# Designing a nanobody against a loach cystatin

The target was cystatin-A-like isoform X1 from Cobitinae: MMGSIENCLQIITAMENKIGEWSPEMPATQEIQEISDQVKPDAEKAVNQKFVDFTAIRYKVLFLCGGTHYLIKVNVGGDEYIHLKVVRVLMSQGIEKIQFDGYQYPKTLDDPLTPF

The starting nanobody, numbered sequentially along its chain, was: QVQLVESGGGLVQPGGSLRLSCAASGIIVKYNSLGWYRQAPGKQRELVARSFSDGTPKYADSVKGRFTISRDNDKSTVYLQMNSLKPEDTAVYYCNILWRLGDGTSVFSSWGQGTQVTVSS

Structure prediction before any mutation:
């Protein structure tokens, strides 16, 4: 446990993000698209709607010792967007947990990714 | 307890073929998303191919037409057939499984230890 805290702080420092601070908005990466795809069914269930398009555009990241938090702006077709809240947690035995933690919908392209 | 074990890696000449296998235990592969990823030195791990729970495949653009993902549910095994191999395919290849528990809003992900593929003359 103590070693995990030290390792967490070392990783955060190497990534040049401050612990407990949201990053600036950044363009989505392949990794962010994959995270979005993994939670897409949860988002669809929450809004009670199927999305044909689900393209991650931008994101913010927050590193905490208990997990990595993401806010993701996803285009769901045309000028319509959803903002996703996702938490990635490293579990025991090398298992990762990817948790859908909330959403804001509908959103526009210009709506900022405001923490929620 | 979910365990994934990859095999079938090795050294192969450009243009050659390999078939990777991933044996899963502790989980039913028929209902879950299964994927192959690779990581070359100094690069981020990237998706190569994924077989979704409904059987639909997805491939990275760099491997389309050359690689084929498949599964054998009776053997709890997922495969990656790699043809027309190129030096840029050199990487450690990892098997991945995604699953859900009950009515939760969480996806669980587990990885194998990886198998080395080296494409060199």
């Amino acid at each position: 446990m103590m070693g995990s805290i030290e390792n967490c702080l070392q990783i955060i420092t190497a990534m040049e993000n401050k612990i407990g601070e949201w990053s600036p908005e950044m363009p989505a990466t392949q990794e962010i698209q994959e995270i979005s795809d993994q939670v897409k069914p949860d988002a669809e269930k929450a809004v009670n709607q199927k999305f044909v398009d689900f393209t991650a555009i931008r994101y913010k990241v927050l590193f905490l010792c208990g997990g990595t938090h993401y806010l993701i702006k996803v285009n769901v077709g045309g000028d319509e967007y959803i903002h996703l809240k996702v938490v990635r947690v490293l579990m025991s035995q090398g298992i990762e947990k990817i948790q859908f933690d909330g959403y804001q919908y509908p959103k526009t392209l210009d709506d900022p990714l405001t923490p929620f | 307890q979910v365990q994934l074990v990859e095999s079938g890696g090795g050294l192969v000449q450009p243009g050659g073929s390999l078939r990777l296998s991933c044996a899963a235990s502790g989980i039913i592969v028929k209902y879950n998303s299964l994927g192959w990823y690779r990581q070359a030195p100094g690069k981020q791990r990237e998706l190569v191919a994924r077989s979704f729970s409904d059987g639909t495949p997805k491939y990275a653009d760099s491997v389309k037409g050359r690689f084929t993902i498949s599964r054998d549910n009776d053997k709890s095994t997922v495969y990656l057939q790699m043809n027309s191999l190129k030096p840029e395919d050199t990487a450690v290849y990892y098997c991945n499984i995604l699953w859900r528990l009950g009515d939760g809003t969480s996806v669980f992900s587990s990885w194998g230890q990886g198998t080395q593929v080296t494409v060199s003359s």

All structures and binding outcomes here were computed, and none was measured.

## CDR3 beside the target's strand and helix

The first step was Ser109Arg, in the binder's CDR3, and predicted engagement with the target intensified. Serine had offered only a backbone hydrogen bond to the target's Glu96. Arginine kept it, lay against Glu96 and Ile98, and formed salt bridges with Glu96 on the strand and Glu31 on the helix. These gains apparently outweighed the nearby positive charge of the target's Arg88 and a lost salt bridge between binder Asp103 and target Lys45. The variant became the reference, the design to beat.

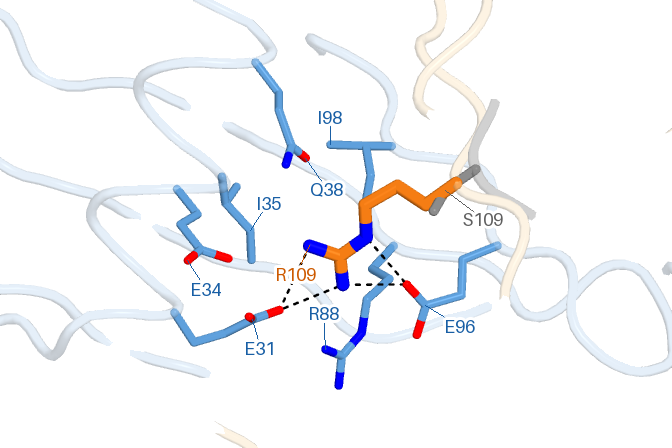
Ser109Arg near the target's Glu31, Arg88, Glu96 and Ile98, with the old side chain gray, the new one orange and target residues blue. Dashes in these pictures mark polar contacts in a single prediction; the text counts only contacts that most of the models share.

With Val107Thr, expected affinity decreased. Valine had rested against the target's Gln38 while its backbone bonded to Ile98. Threonine kept the backbone link and added hydrogen bonds to both residues, but the binder's Arg109 shifted its packing from Ile98 to Gln38. New hydrogen bonds must repay the cost of shedding water, and these perhaps did not.

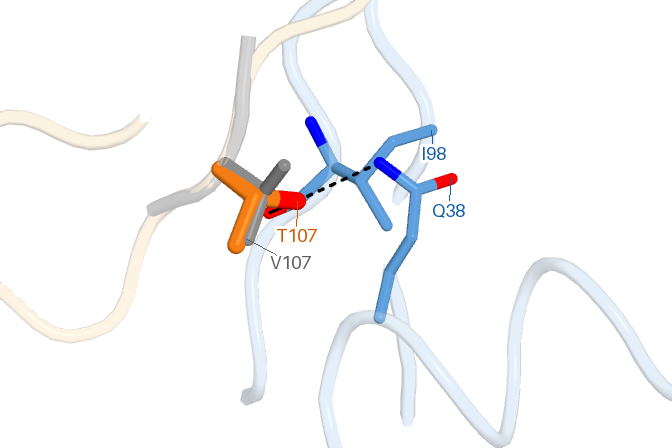
Val107Thr beside the target's Gln38 and Ile98.

Under Ser106Asp, modelled binding was impaired. Both serine and aspartate touched the target's Lys97, but no salt bridge appeared despite the opposite charges. The contacts left the decline unexplained.

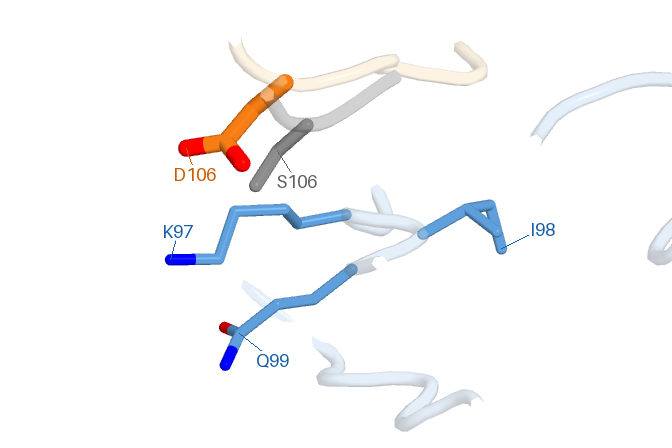
Ser106Asp with the target's Lys97, Ile98 and Gln99.

The Val107Ile variant's hold on the target likely faded, according to the prediction. Isoleucine reproduced valine's contact with the target's Gln38 and its backbone bond to Ile98. Its extra carbon found no new partner and may have crowded the gap between helix and strand.

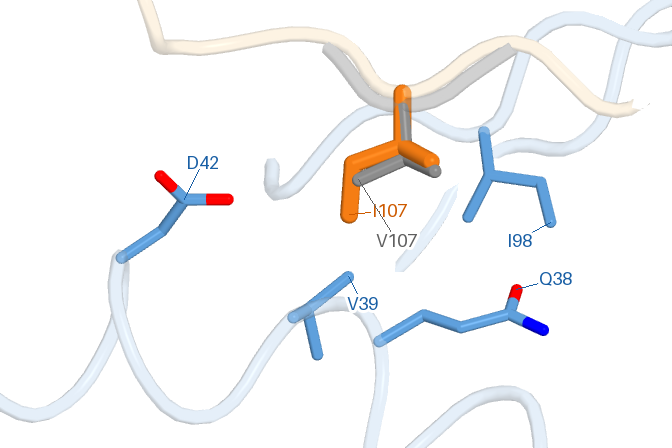
Val107Ile among the target's Gln38, Val39, Asp42 and Ile98.

## The binder opposite Glu96 and Lys97

With Phe108Lys, predicted affinity dropped sharply. Phenylalanine had lain against the target's Lys97, whose long hydrocarbon stem can suit an aromatic ring. The lysine variant could not be placed reliably on the target, so its contacts were unknown. Losing the ring and bringing like charges together were both plausible causes.

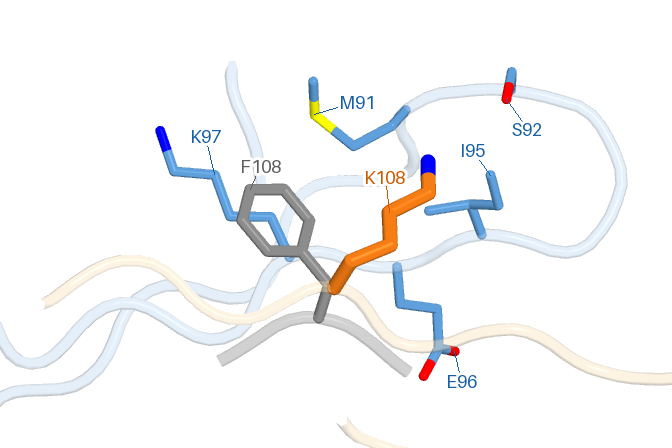
Phe108Lys laid onto the reference pose, near the target's Met91, Ile95 and Lys97.

Computed binding was severely impaired under Arg109Glu, and again no trustworthy arrangement of the complex emerged. Arginine had paired with the target's Glu31 and Glu96. A glutamate in the same spot would face those acids with their own charge, probably turning attraction into repulsion.

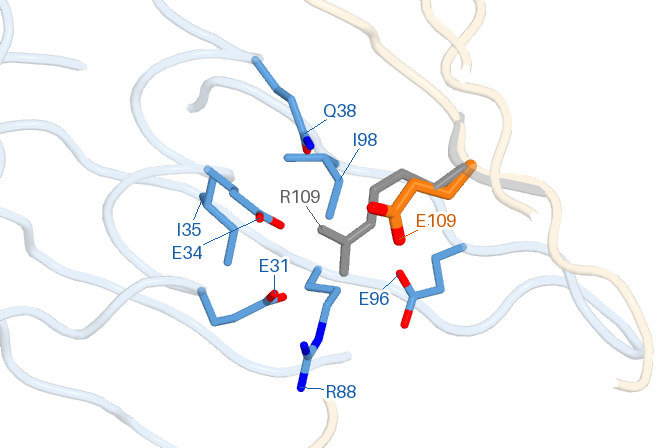
Arg109Glu laid onto the reference pose, near the target's Glu31, Arg88 and Glu96.

The Arg109Lys variant was expected to engage the target less well. Lysine retained the backbone bond, packing and salt bridge with the target's Glu96, but lost Glu31 and Ile98, while the binder's Phe108 picked up a contact with the target's Met91. Positive charge alone seemed insufficient: arginine's longer reach and broad tip could serve helix and strand at once.

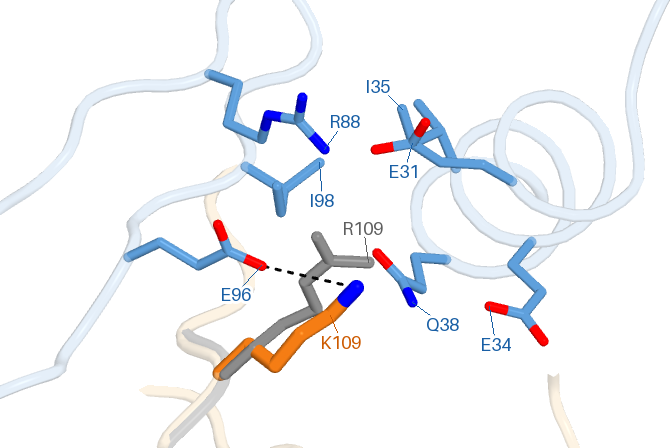
Arg109Lys with the target's Glu31, Glu96 and Ile98.

## Along the strand from Lys97 to Phe100

With Ser106Lys, modelled affinity fell steeply. Serine had touched only the target's Lys97, whereas lysine also reached Gln99, and the binder's Arg109 gained contact with the target's Gln38. The extra contact may have been outweighed by putting a long, positive side chain beside another lysine.

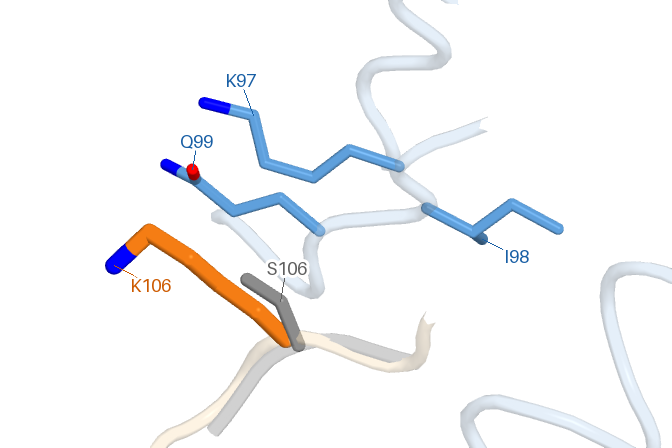
Ser106Lys alongside the target's Lys97 and Gln99.

Under Val107Ser, predicted binding was roughly preserved. Like valine, serine touched the target's Gln38 and bonded to Ile98 through its backbone, and it added a hydrogen bond to Gln38's backbone and packing against Ile98. Elsewhere, binder Leu47 and Phe108 gained contacts with the target's helix, while Ser106 lost Lys97. These exchanges may have balanced out in a way that threonine's had not. The reference kept valine.

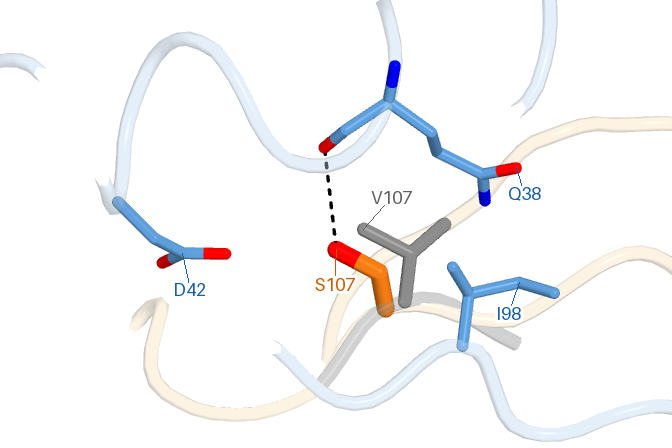
Val107Ser with the target's Gln38, Asp42 and Ile98.

The Phe108Asp variant's predicted engagement faded dramatically, and its placement on the target was too uncertain to interpret. Aspartate might have complemented the target's Lys97, where the ring had rested. Since both charges had now fared badly here, loss of the large, nonpolar ring was the simpler explanation.

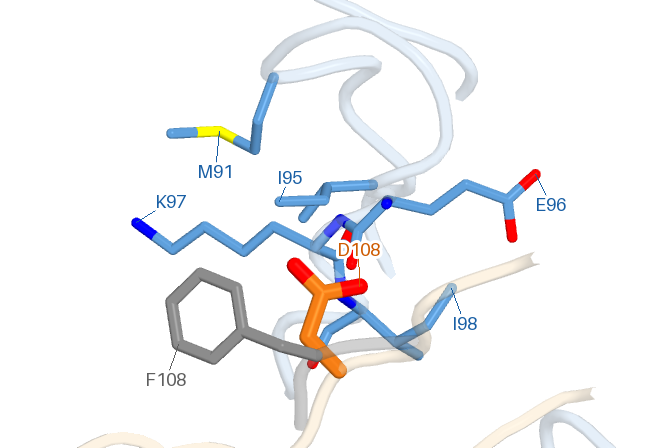
Phe108Asp laid onto the reference pose, near the target's Ile95, Glu96 and Lys97.

With Thr105Asn, expected affinity increased. In the reference, threonine had only grazed the target's Asp42 and Phe100. Asparagine settled against Phe100 and restored a backbone hydrogen bond to it that the starting design had made, while the binder's Leu47 gained contact with the target's Glu34. Asparagine accommodates a wider range of backbone shapes than threonine, which may have helped the loop meet the strand. This variant became the reference.

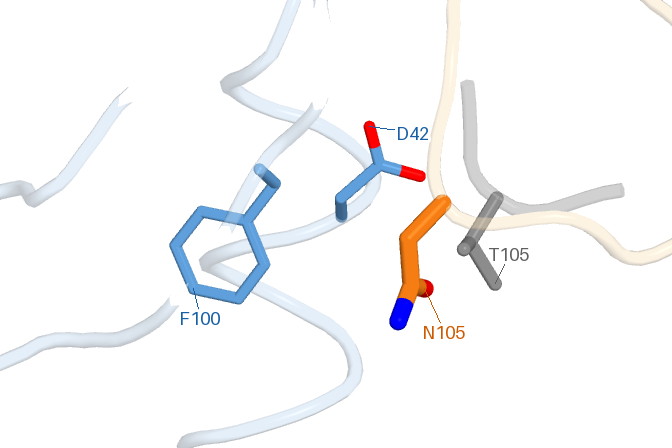
Thr105Asn near the target's Asp42 and Phe100.

## CDR2 and the flanks of CDR3

Modelled binding was essentially preserved under Thr56Ser, in the binder's CDR2. Neither residue made lasting contact with the target, so removing a methyl group had little to disturb. The contact between binder Leu47 and target Glu34 disappeared at no evident cost, and the mutation was not kept.

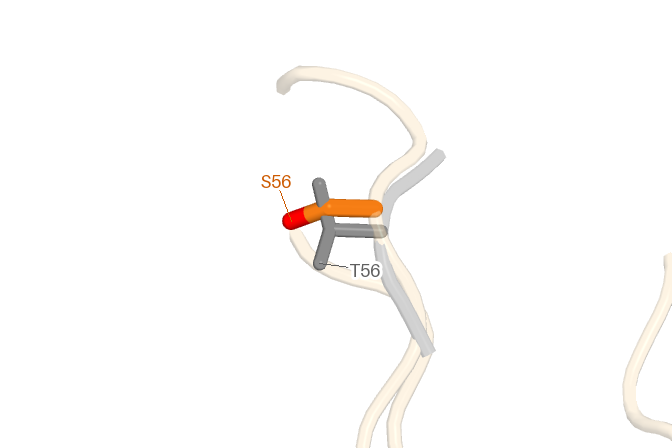
Thr56Ser, with no target residue close enough to be drawn.

The Leu98Asp variant's grip was predicted to weaken greatly. The binder's Leu98, in CDR3, had pressed against the target's Gln38, which aspartate scarcely reached. The whole nanobody shifted, with its Val107 losing Gln38 and its Leu47 losing Glu34. Leucine's hydrophobic bulk probably helped seat the binder on the helix, a job ill suited to a short, charged side chain.

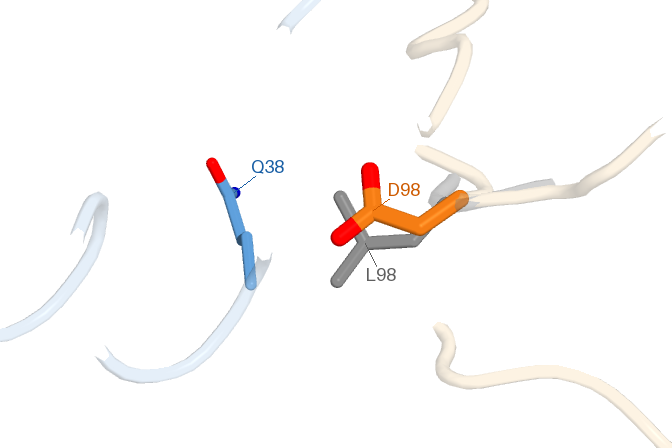
Leu98Asp opposite the target's Gln38.

With Phe108Tyr, computed affinity stayed about level. Tyrosine lay against the target's Lys97 just as phenylalanine had, and its hydroxyl added no new contact. This supported the idea that the ring was what mattered. Phenylalanine remained in the reference.

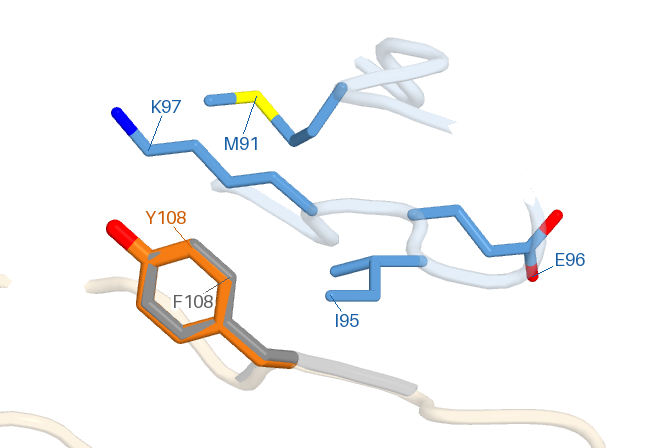
Phe108Tyr with the target's Met91, Ile95 and Lys97.

Under Pro57Thr, predicted binding was largely preserved. Swapping out a rigid proline can reshape a loop, but this CDR2 position stayed clear of the target before and after. The reference was unchanged.

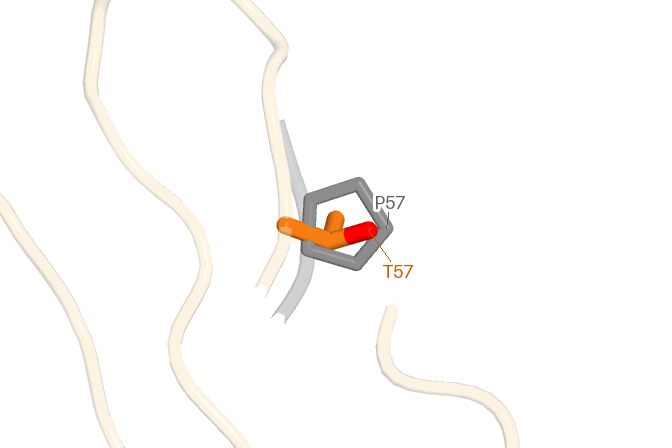
Pro57Thr, with no target residue near enough to appear.

## CDR3 between Gln38 and Gly94

Val107Ile was tried again, now alongside Asn105, and expected engagement faded sharply. Isoleucine once more matched valine's contacts with the target's Gln38 and Ile98, and the binder's Leu47 lost the target's Glu34. That same loss had been harmless with Thr56Ser, so the contacts did not account for the size of the drop. Crowding remained a possibility.

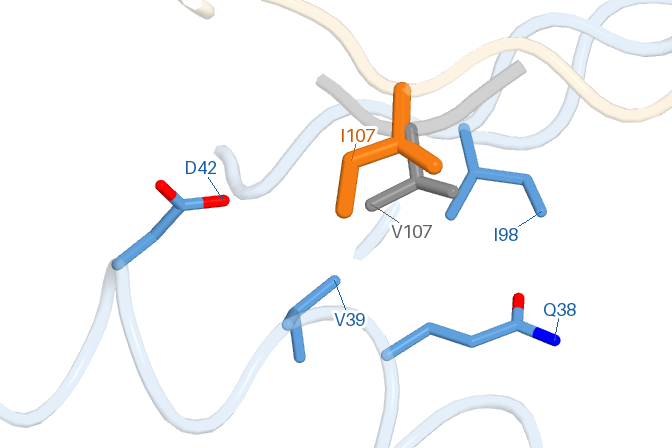
Val107Ile in the Asn105 design, among the target's Gln38, Val39, Asp42 and Ile98.

With Arg109Gln, modelled affinity decreased. Glutamine kept the backbone bond to the target's Glu96 and offered it a side-chain hydrogen bond, but arginine's salt bridges and packing were gone. The binder's Trp111 also lost its hydrogen bonds to the target's Gly94 and Glu96, and Leu47 lost Glu34. A neutral amide appeared to be a poor substitute at this acidic patch.

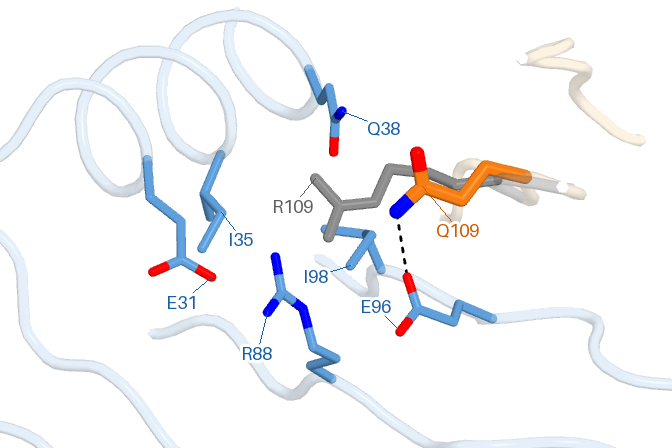
Arg109Gln with the target's Glu31, Glu96 and Ile98.

Predicted binding improved under Ser110Gly. Serine and glycine alike only brushed the target's Gly94 and Ile95, so direct contacts did not explain the gain. Next door, the binder's Arg109 acquired a hydrogen bond to the target's Gln38, while Leu47 let go of Glu34. Glycine's flexible backbone may have let the arginine settle more favorably. This variant became the reference.

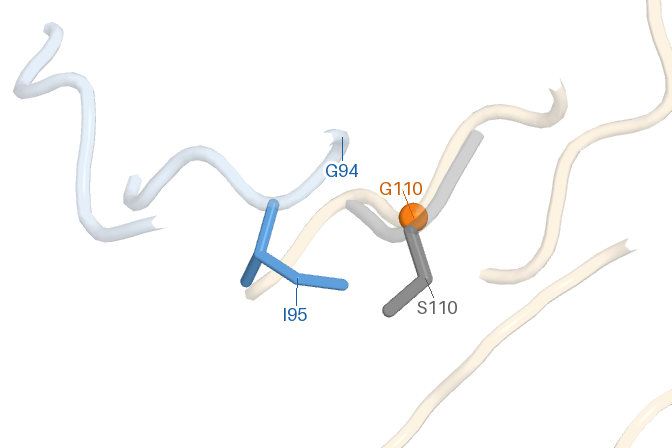
Ser110Gly beside the target's Gly94 and Ile95.

The Ser106Arg variant's engagement was computed to fade steeply. Arginine extended serine's contact with the target's Lys97 to Gln99, but brought its positive charge close to that lysine. As with Ser106Lys, bulk and repulsion probably outweighed the added contact, and the reference kept serine.

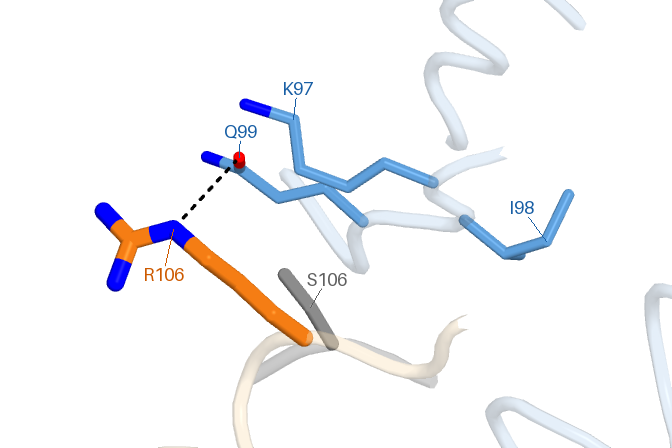
Ser106Arg alongside the target's Lys97 and Gln99.

## The whole interface

The best design carried Thr105Asn, Ser109Arg and Ser110Gly. It was predicted to bind far better than the starting nanobody, with a confidently modelled interface.

Its sequence was: QVQLVESGGGLVQPGGSLRLSCAASGIIVKYNSLGWYRQAPGKQRELVARSFSDGTPKYADSVKGRFTISRDNDKSTVYLQMNSLKPEDTAVYYCNILWRLGDGNSVFRGWGQGTQVTVSS

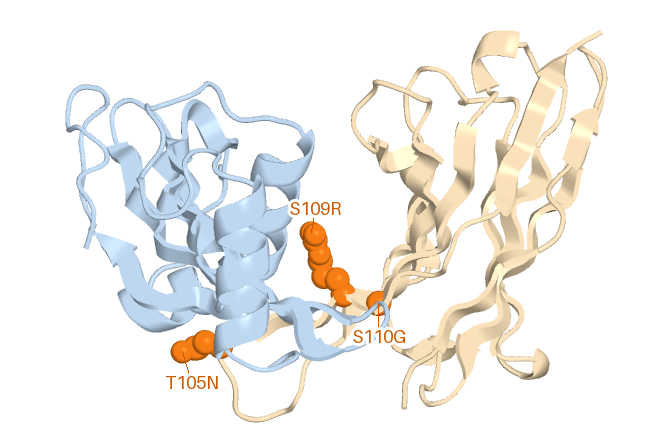
The final complex, with the target pale blue, the binder pale orange and side chains that differ from the start as orange spheres.

The predictions favored a CDR3 that ran along the target's strand, with binder residues 105, 107, 109 and 111 making backbone hydrogen bonds to Phe100, Ile98, Glu96 and Gly94, respectively. Against the target's helix, binder Tyr37 met Glu34 and Arg100 paired with Asp42, though neither position was varied.

Among the binder side chains tested, the predictions favored arginine at 109 to span the target's Glu31 and Glu96, and an aromatic ring at 108 against Lys97. Facing the target's Gln38, they preferred leucine at 98 and valine or serine at 107. Serine suited 106, asparagine suited 105 and glycine suited 110, while the CDR2 mutations at 56 and 57 made little difference.

The changes to avoid, by these predictions, were a charge of either sign at 106 or 108, aspartate at 98, threonine or isoleucine at 107, and replacing arginine at 109, above all with glutamate.